Client: The target is the phage tail assembly protein from Pandoraea sp. ISTKB, in a sequence that may be only one domain of it.
Target sequence: MPEAKKLETISVPLTYPIDINGVKVDVLTMRRPKVRDTRAAQQTSGGDDGEYEIHLFAALIGGAPSDLDALDMEDYDALQNAFRRFRSVRREANGGRGEDVRQASGAGAGGES
Starting antibody Fv, heavy and light variable domains: VH: QVQLQQSGAELVRAGSSVKMSCKASGYTNFDDLMNWVKQRPGQGLEWIGYILTHSGKTSYNEKFKGKTTLTVDRSSSTAYMQLRSLTSEDAAVYFCARLEIDLTNGESQVKISWGQGTTLTVSS VL: DIQMTQTTSSLSASLGDRVTISCRASQDIDGWVNWYQQKPDGTVKLLIYYASSLASGVPSRFSGSGSGTDYSLTISNLEHEDIATYFCQQVNSLPRTFGGGTKLEIK

This is the structural model for those sequences.
Amino acid sequence: MPEAKKLETISVPLTYPIDINGVKVDVLTMRRPKVRDTRAAQQTSGGDDGEYEIHLFAALIGGAPSDLDALDMEDYDALQNAFRRFRSVRREANGGRGEDVRQASGAGAGGES
Amino acid sequence: QVQLQQSGAELVRAGSSVKMSCKASGYTNFDDLMNWVKQRPGQGLEWIGYILTHSGKTSYNEKFKGKTTLTVDRSSSTAYMQLRSLTSEDAAVYFCARLEIDLTNGESQVKISWGQGTTLTVSS
Amino acid sequence: DIQMTQTTSSLSASLGDRVTISCRASQDIDGWVNWYQQKPDGTVKLLIYYASSLASGVPSRFSGSGSGTDYSLTISNLEHEDIATYFCQQVNSLPRTFGGGTKLEIK
């Protein structure tokens, strides 16, 4: 009896590597978000629309908001795509294949948009 | 492990200004929501405002908007509160309280670290 | 401004007891309430955020509940270190506002 597996992380390769505390970073790993993550980010951002997403994504990659400041916008878009992949509602493609395929590629693919 | 160290007690003349500090120490970035809270002796807590230390954006309780200015110095991980035109009503203990996400257990949890408080006494 | 009312200003209980401290908002705050503990020496810490989420490092004998305008903090199996004043705070709207506090004494 195989149990369904959910994608626990998505690796996001960076097109333009960044420096975090003296270390070259060329991949970010985003953890599957839970409701508690969104509620924590709402509190730490004061609910400010411009700050909320940065606080949420920072927590999901295990970092701080300032770690994301150096990202190229293309790579930030890749983080957004990774986040959307976790939140896919399975209302996609016929047979649910699109949802399964996208999750099967998540660990290595990152946020190709 | 993050600690907030507030500046020492102040005795200041009515009509003047005071600037108190709240320094964050530890192994964290300075990317949090920093609250400031007033407590008069034997009384409850009153929210003054907050500053988002990443962006410098502020939000003030209207009651304190003409009274206070919140700033940060990211290079020293220090938040500041200036109170102006001091009166006896400003005599209180003032706390900073840092609201952050704690990832120690691999999950997002909210952590609030409170400073020890700065006692302000106002002399006539 | 949203008023937060803690009608019980003090209460006394025995070690091992279960106590409930109530907090009422003047309007619906959709669970956006935090609970704080202030020890007699003045130190303050967060216990509960968003009505029922336990803060990092807080013992599980603390719990929060409620919705709409009515919220409560429950402390089970009271211990000596629970001697403190407990404050609720709404974070639904600006300005953030605190309840008046409930002082807990242990016989």
Everything said here about structure or binding is computed, coming from a model's score for the interface, and none of it has been measured.

Client: Numbering runs sequentially along each chain. Step one pairs L to Y at position H:99 with L to G at position H:103, both in CDR-H3. How does the pair fare?

Consultant: Predicted affinity stays about level, so the starting design remains the reference. H:L99 packs against target Q43 and T44, while H:Y99 keeps only T44. H:L103 packs on target A59 and G62, and glycine there has no steady contact. Elsewhere, H:L33 adds packing on target G46, H:V110 adds packing on Q43, and H:H54 gains a hydrogen bond to E51. Those gains may offset the losses, but the two substitutions can't be separated.

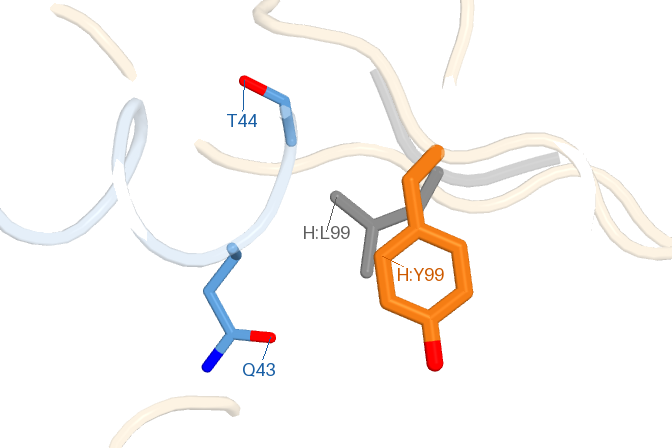
Close-up of L to Y at position H:99, with the old side chain in gray, the new one in orange and target residues Q43 and T44 in blue. Here and below, any dashes link polar atoms that lie close in one sampled model; only those that persist from model to model count as bonds in the text.

Client: Step two takes Y to L at position H:50 in CDR-H2 and S to D at position H:108 in CDR-H3. What happens?

Consultant: The double change is predicted to destabilize the complex severely, and the reference stands. In the reference, H:Y50 packs on target G46, and H:S108 hydrogen-bonds to target R31 and D37 while also packing on D37. The model finds no dependable placement for the variant, so its new contacts can't be read. One plausible factor is charge: aspartate at H:108 would put a second negative group near target D37. Losing the aromatic ring at H:50 could matter as well, and this step doesn't say which change costs more.

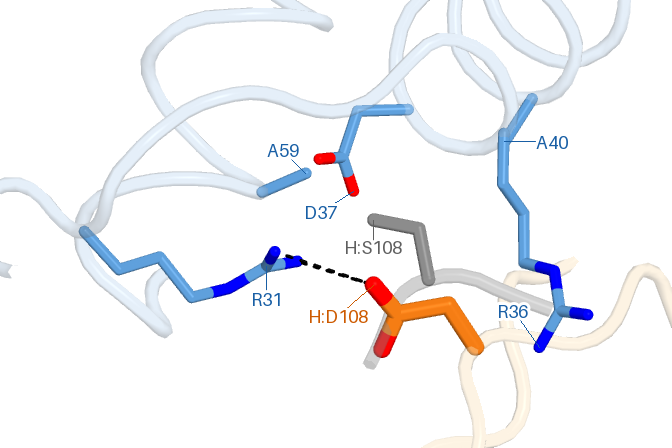
Close-up of S to D at position H:108, with target residues R31, R36, D37, A40 and A59.

Client: Step three is a single substitution in CDR-H2, K to R at position H:57. The positive charge is kept. Is that enough?

Consultant: Apparently not: the arginine version is predicted to bind more weakly, and lysine stays in the reference. H:K57 forms a salt bridge with target D48. With arginine, the model no longer gives a placement it trusts, so the fate of that salt bridge is unknown. Since the charge is unchanged, the likelier culprit is arginine's larger, differently shaped head group.

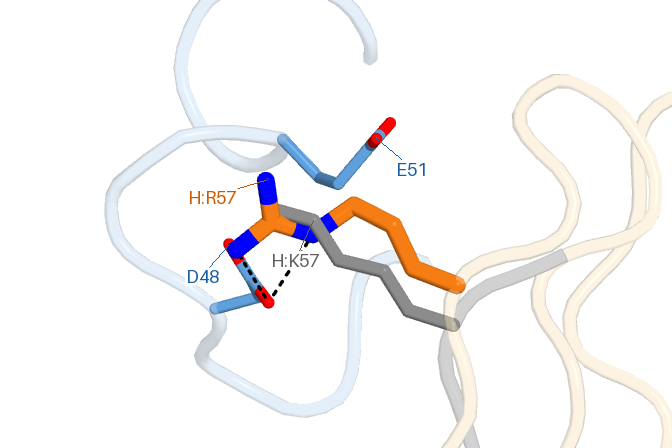
Close-up of K to R at position H:57, with target residues D48 and E51.

Client: Step four combines D to E at position H:31 in CDR-H1 with H to S at position H:54 in CDR-H2. Both sit near the same stretch of target. What is the result?

Consultant: This pair is expected to hurt badly, so neither change is kept. H:D31 packs on target A64, P65 and S66, and its side chain hydrogen-bonds to S66 and to that residue's backbone. H:H54 packs on P65, S66 and D69 and hydrogen-bonds to D69. The variant has no reliable modelled pose. Glutamate retains the acid but is longer, and serine is much smaller than histidine, so a poorer fit at either position could contribute. The blame can't be divided between them.

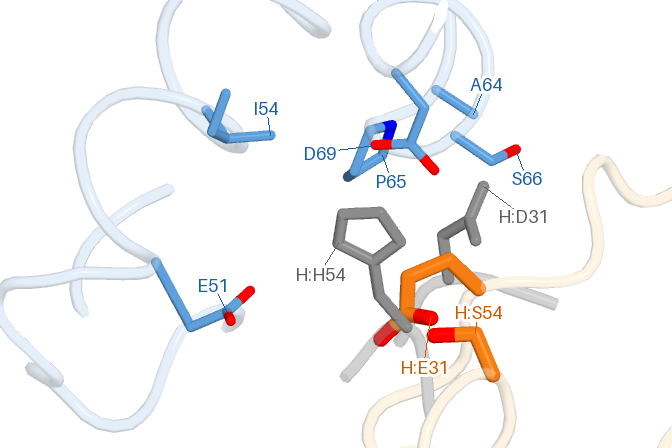
Close-up of D to E at position H:31 and H to S at position H:54, the variant laid onto the earlier design's pose, with target residues E51, I54, A64, P65, S66 and D69.

Client: Step five returns to CDR-H3 with one substitution, L to A at position H:99. How does it compare?

Consultant: Predicted affinity rises, and alanine at H:99 becomes part of the reference. On the contacts alone this is surprising: H:L99 packs on target Q43 and T44, whereas H:A99 only grazes T44. Nearby, H:L33 adds packing on S45 and H:V110 adds packing on Q43. Perhaps the smaller side chain lets its neighbours settle closer to the target, though the contacts don't prove it.

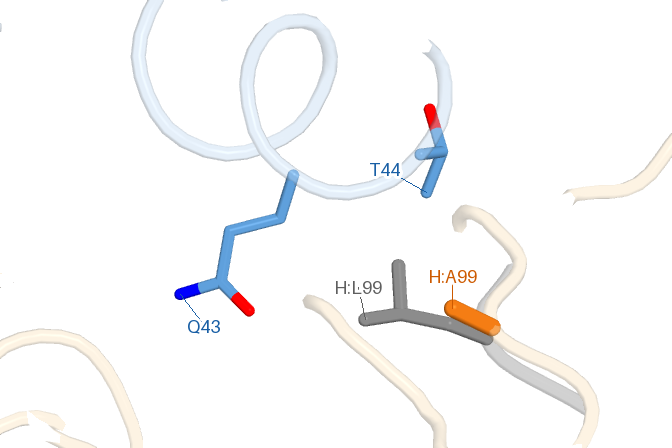
Close-up of L to A at position H:99, with target residues Q43 and T44.

Client: Step six, on that updated reference, is I to V at position H:112, late in CDR-H3. Does trimming this side chain matter?

Consultant: Hardly at all; predicted binding is essentially unchanged, and isoleucine stays. H:I112 makes only marginal contact with target Q43, and valine makes none that is steady. Around it, H:L33 trades packing on S45 for packing on G46, L:Y49 begins to pack on Q43, and L:Y50 loses its hydrogen bond to R39. A small change between two similar greasy side chains at the interface's margin would be expected to count for little.

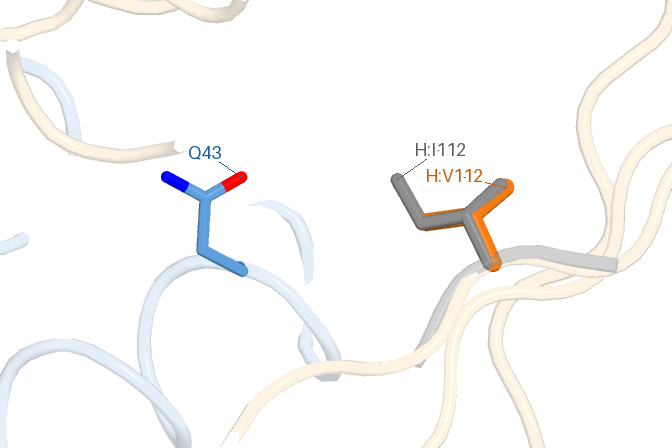
Close-up of I to V at position H:112, with target residue Q43.

Client: Step seven has E to K at position H:100 in CDR-H3 and N to H at position L:34 in CDR-L1. What do the predictions say?

Consultant: They say the variant binds far more weakly, so the reference keeps both original residues. H:E100 only skims target T44, while L:N34 hydrogen-bonds to target Q43. No trustworthy pose emerges for the variant. The asparagine looks like the more direct contact to lose, but reversing the charge at H:100 could also be harmful, and the pair leaves that unresolved.

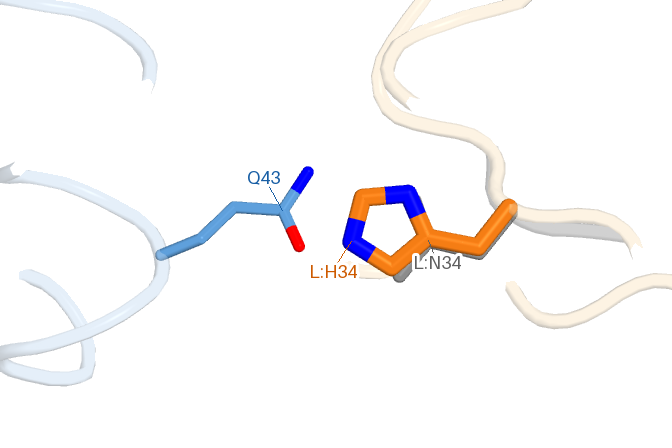
Close-up of N to H at position L:34, the variant laid onto the earlier design's pose, with target residue Q43.

Client: Step eight joins L to Y at position H:33 in CDR-H1 with G to K at position H:106 in CDR-H3. What is the effect?

Consultant: Together they are predicted to diminish binding sharply, and neither is adopted. H:L33 packs on target T44 and S45, and the backbone of H:G106 hydrogen-bonds to target R31. The model can't place the variant with confidence. Lysine would bring a positive charge close to target R31, so repulsion is one possible reason; the bulkier, more polar tyrosine is another suspect.

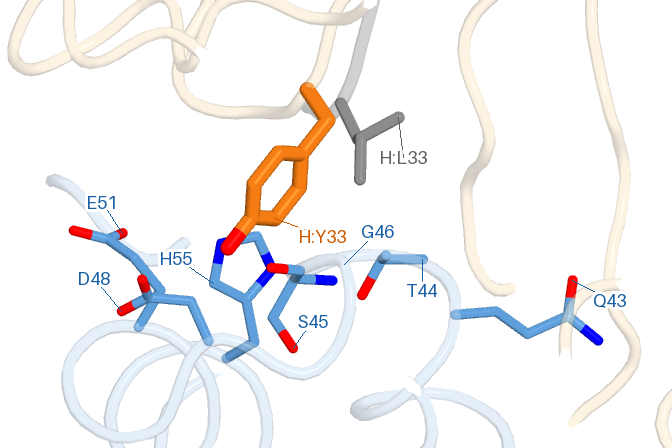
Close-up of L to Y at position H:33, the variant laid onto the earlier design's pose, with target residues Q43, T44, S45, G46, D48, E51 and H55.

Client: Step nine revisits CDR-H2, now with Y to K at position H:50 and nothing else. How does lysine do?

Consultant: It is expected to hurt, and tyrosine stays in the reference. H:K50 still packs on target G46 and even adds a side-chain hydrogen bond to G46's backbone. Other contacts rearrange: H:L33 moves from S45 to G46, H:L52 gains packing on D48, H:H54 gains a hydrogen bond to E51, and H:K57 loses its packing on D48. The extra hydrogen bond evidently doesn't compensate. A plausible reason is that a flexible, charged chain replaces a broad aromatic one.

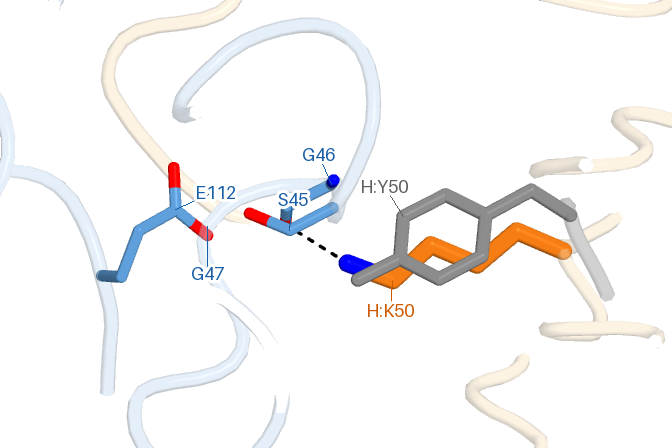
Close-up of Y to K at position H:50, with target residues S45, G46, G47 and E112.

Client: Step ten changes both chains: N to T at position H:29 in CDR-H1, and N to K at position L:92 in CDR-L3. Where does that lead?

Consultant: The pair is predicted to bind more tightly, and both substitutions enter the reference. The contacts offer little explanation. H:T29 packs on target A64 just as H:N29 does. L:N92 has only faint contact with target G111 and S113, and L:K92 has no steady contact at all. Since the two arrive together, neither can claim the improvement.

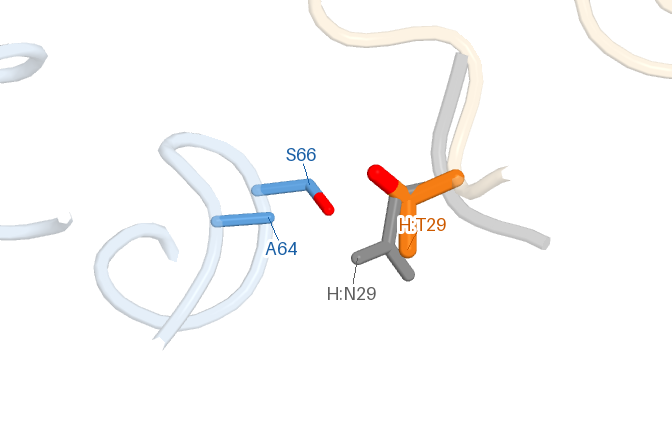
Close-up of N to T at position H:29, with target residues A64 and S66.

Client: Step eleven is a swap of one aromatic for another in CDR-L1, W to Y at position L:32. Does the ring type matter?

Consultant: Not noticeably: the prediction is about even, so tryptophan is retained. L:W32 packs on target R39, Q42 and Q43. L:Y32 keeps Q42, adds packing on A107 and makes a side-chain hydrogen bond to A107's backbone, while H:L33 loses its packing on S45. Tyrosine's polar hydroxyl may make up for the smaller aromatic surface.

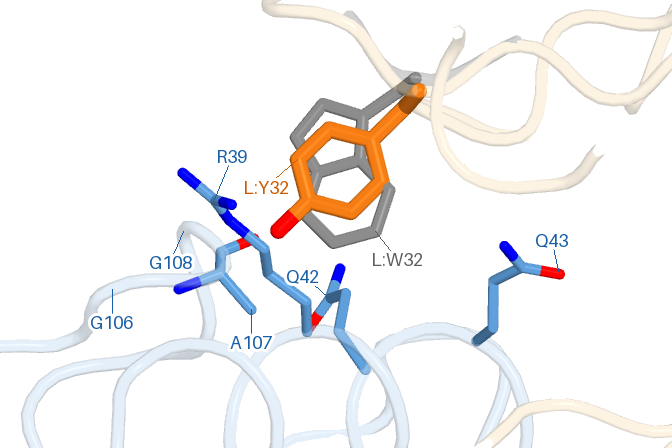
Close-up of W to Y at position L:32, with target residues R39, Q42, Q43, G106, A107 and G108.

Client: Step twelve puts E to D at position H:100 together with K to N at position L:92, which restores the starting residue there. What follows?

Consultant: Predicted affinity falls, so H:E100 and L:K92 both remain. H:D100 skims target T44 exactly as glutamate does. L:N92 regains slight contact with target G110, G111 and E112. Elsewhere, H:E107 gains packing on K34, and L:V91 shifts from Q43 to S113. The drop is compatible with L:K92 being useful, but the simultaneous change at H:100 prevents a firm reading, and the contacts don't settle it.

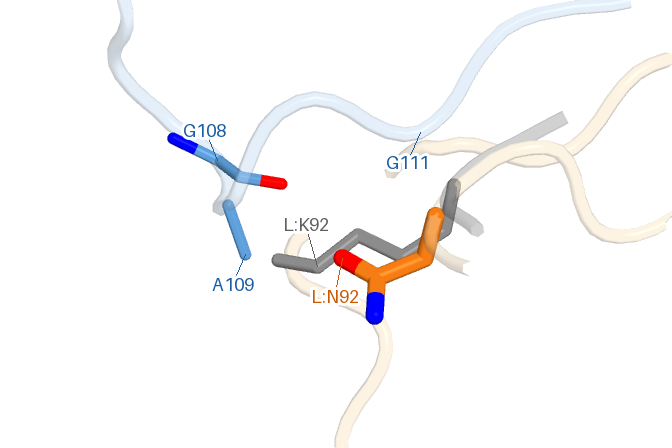
Close-up of K to N at position L:92, with target residues G108, A109 and G111.

Client: Step thirteen alters two neighbours in the light chain: Y to W at position L:49, a framework residue, and Y to H at position L:50 in CDR-L2. What changes?

Consultant: The double substitution is predicted to stabilize the complex, and the reference takes on both. L:Y49 barely reaches target Q43, whereas L:W49 packs on R36, R39 and A40. L:H50 keeps the packing and hydrogen bond to R39 that L:Y50 has. H:S108, through its backbone, and H:Q109 each gain a hydrogen bond to R36, while H:L33 loses packing on S45. The larger aromatic surface of tryptophan over the arginines is a reasonable explanation, though histidine's share isn't isolated.

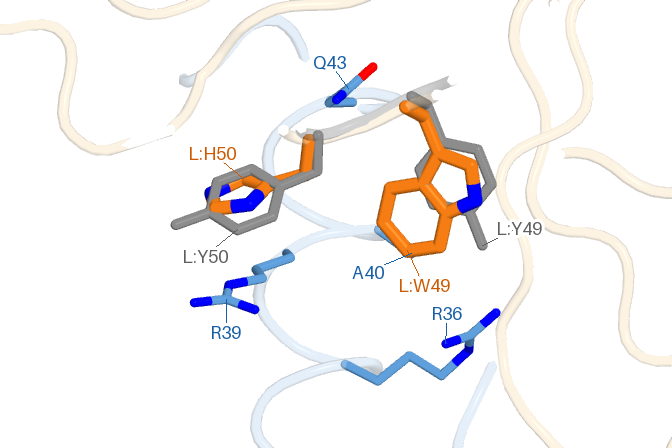
Close-up of Y to W at position L:49 and Y to H at position L:50, with target residues R36, R39, A40 and Q43.

Client: Step fourteen pairs M to I at position H:34 in CDR-H1 with L to Y at position H:103 in CDR-H3. Any movement?

Consultant: Almost none; predicted binding holds roughly steady and the reference is unaltered. Neither residue at H:34 has a steady target contact. H:L103 packs on target A59 and G62, whereas H:Y103 packs on R31 instead. H:H54 gains a hydrogen bond to E51, and the side chain of L:R96 gains one to the backbone of G46. The exchanged contacts may simply balance.

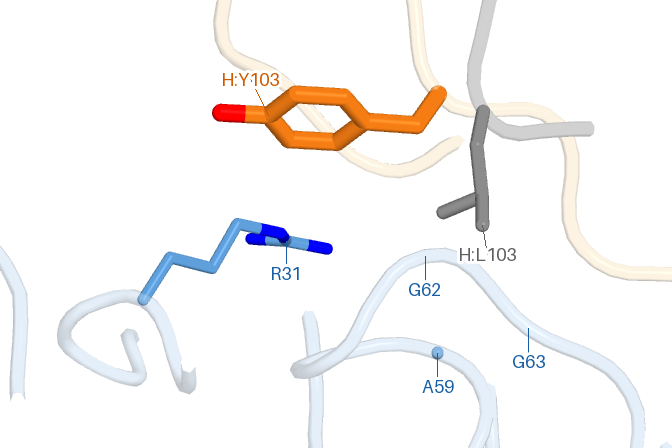
Close-up of L to Y at position H:103, with target residues R31, A59, G62 and G63.

Client: Step fifteen is R to G at position L:96 in CDR-L3. The arginine's whole side chain goes. What does that do?

Consultant: It is predicted to weaken binding, so arginine stays. L:R96 touches target G46 and G47 only lightly, and glycine touches nothing steadily, yet the whole pose shifts. H:T29 loses A64, H:H54 loses S66, and H:L33 swaps G46 for S45, while H:A99 gains packing on T44. Removing a long, charged side chain may matter more through that shift than through its own slight contact.

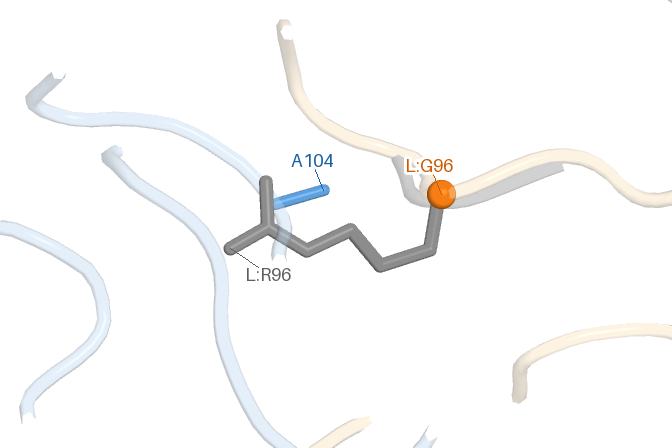
Close-up of R to G at position L:96, the old binder laid onto the new pose, with target residue A104.

Client: Which design ends up as the overall best?

Consultant: The one from step thirteen. It carries H:T29, H:A99, L:W49, L:H50 and L:K92, and it is predicted to bind far more tightly than the starting design.
Best design, heavy and light variable domains: VH: QVQLQQSGAELVRAGSSVKMSCKASGYTTFDDLMNWVKQRPGQGLEWIGYILTHSGKTSYNEKFKGKTTLTVDRSSSTAYMQLRSLTSEDAAVYFCARAEIDLTNGESQVKISWGQGTTLTVSS VL: DIQMTQTTSSLSASLGDRVTISCRASQDIDGWVNWYQQKPDGTVKLLIWHASSLASGVPSRFSGSGSGTDYSLTISNLEHEDIATYFCQQVKSLPRTFGGGTKLEIK

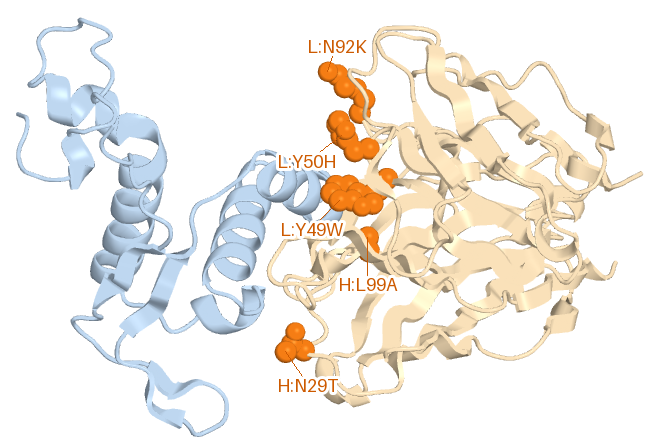
The whole final complex, with the target in pale blue, the binder in pale orange and the side chains that differ from the start as orange spheres.

Client: What, then, does this target want from a binder?

Consultant: The predictions favor polar and charged partners matched to particular target residues. Lysine at H:57 suits target D48, and arginine is a poor stand-in despite its equal charge. Aspartate at H:31 and histidine at H:54 serve the A64 to D69 stretch; changing both is costly, though their separate shares are unknown. H:S108 near R31 and D37, and L:N34 at Q43, also look worth keeping, again on evidence from paired changes.

Aromatic side chains are favored at H:50, over G46, and at L:32, where tryptophan and tyrosine score alike. Tryptophan at L:49 appears to suit the R36 and R39 surface, with the caveat that L:H50 came with it. At H:99, small alanine is preferred to leucine. H:112 tolerates valine, and H:103 seems permissive, though it was only changed alongside other positions.

H:I101, H:L52 and H:E107 make substantial modelled contacts, with A40 to A59, S45 and E51, and K34 and R36 respectively, but they were never varied, so their importance is inferred. What to avoid is lysine at H:50, glycine at L:96 and, more tentatively, added negative charge at H:108 or positive charge at H:106. Contact counting alone is an unreliable guide: H:A99 touches less and is predicted to do better, while H:K50 gains a hydrogen bond and is predicted to do worse.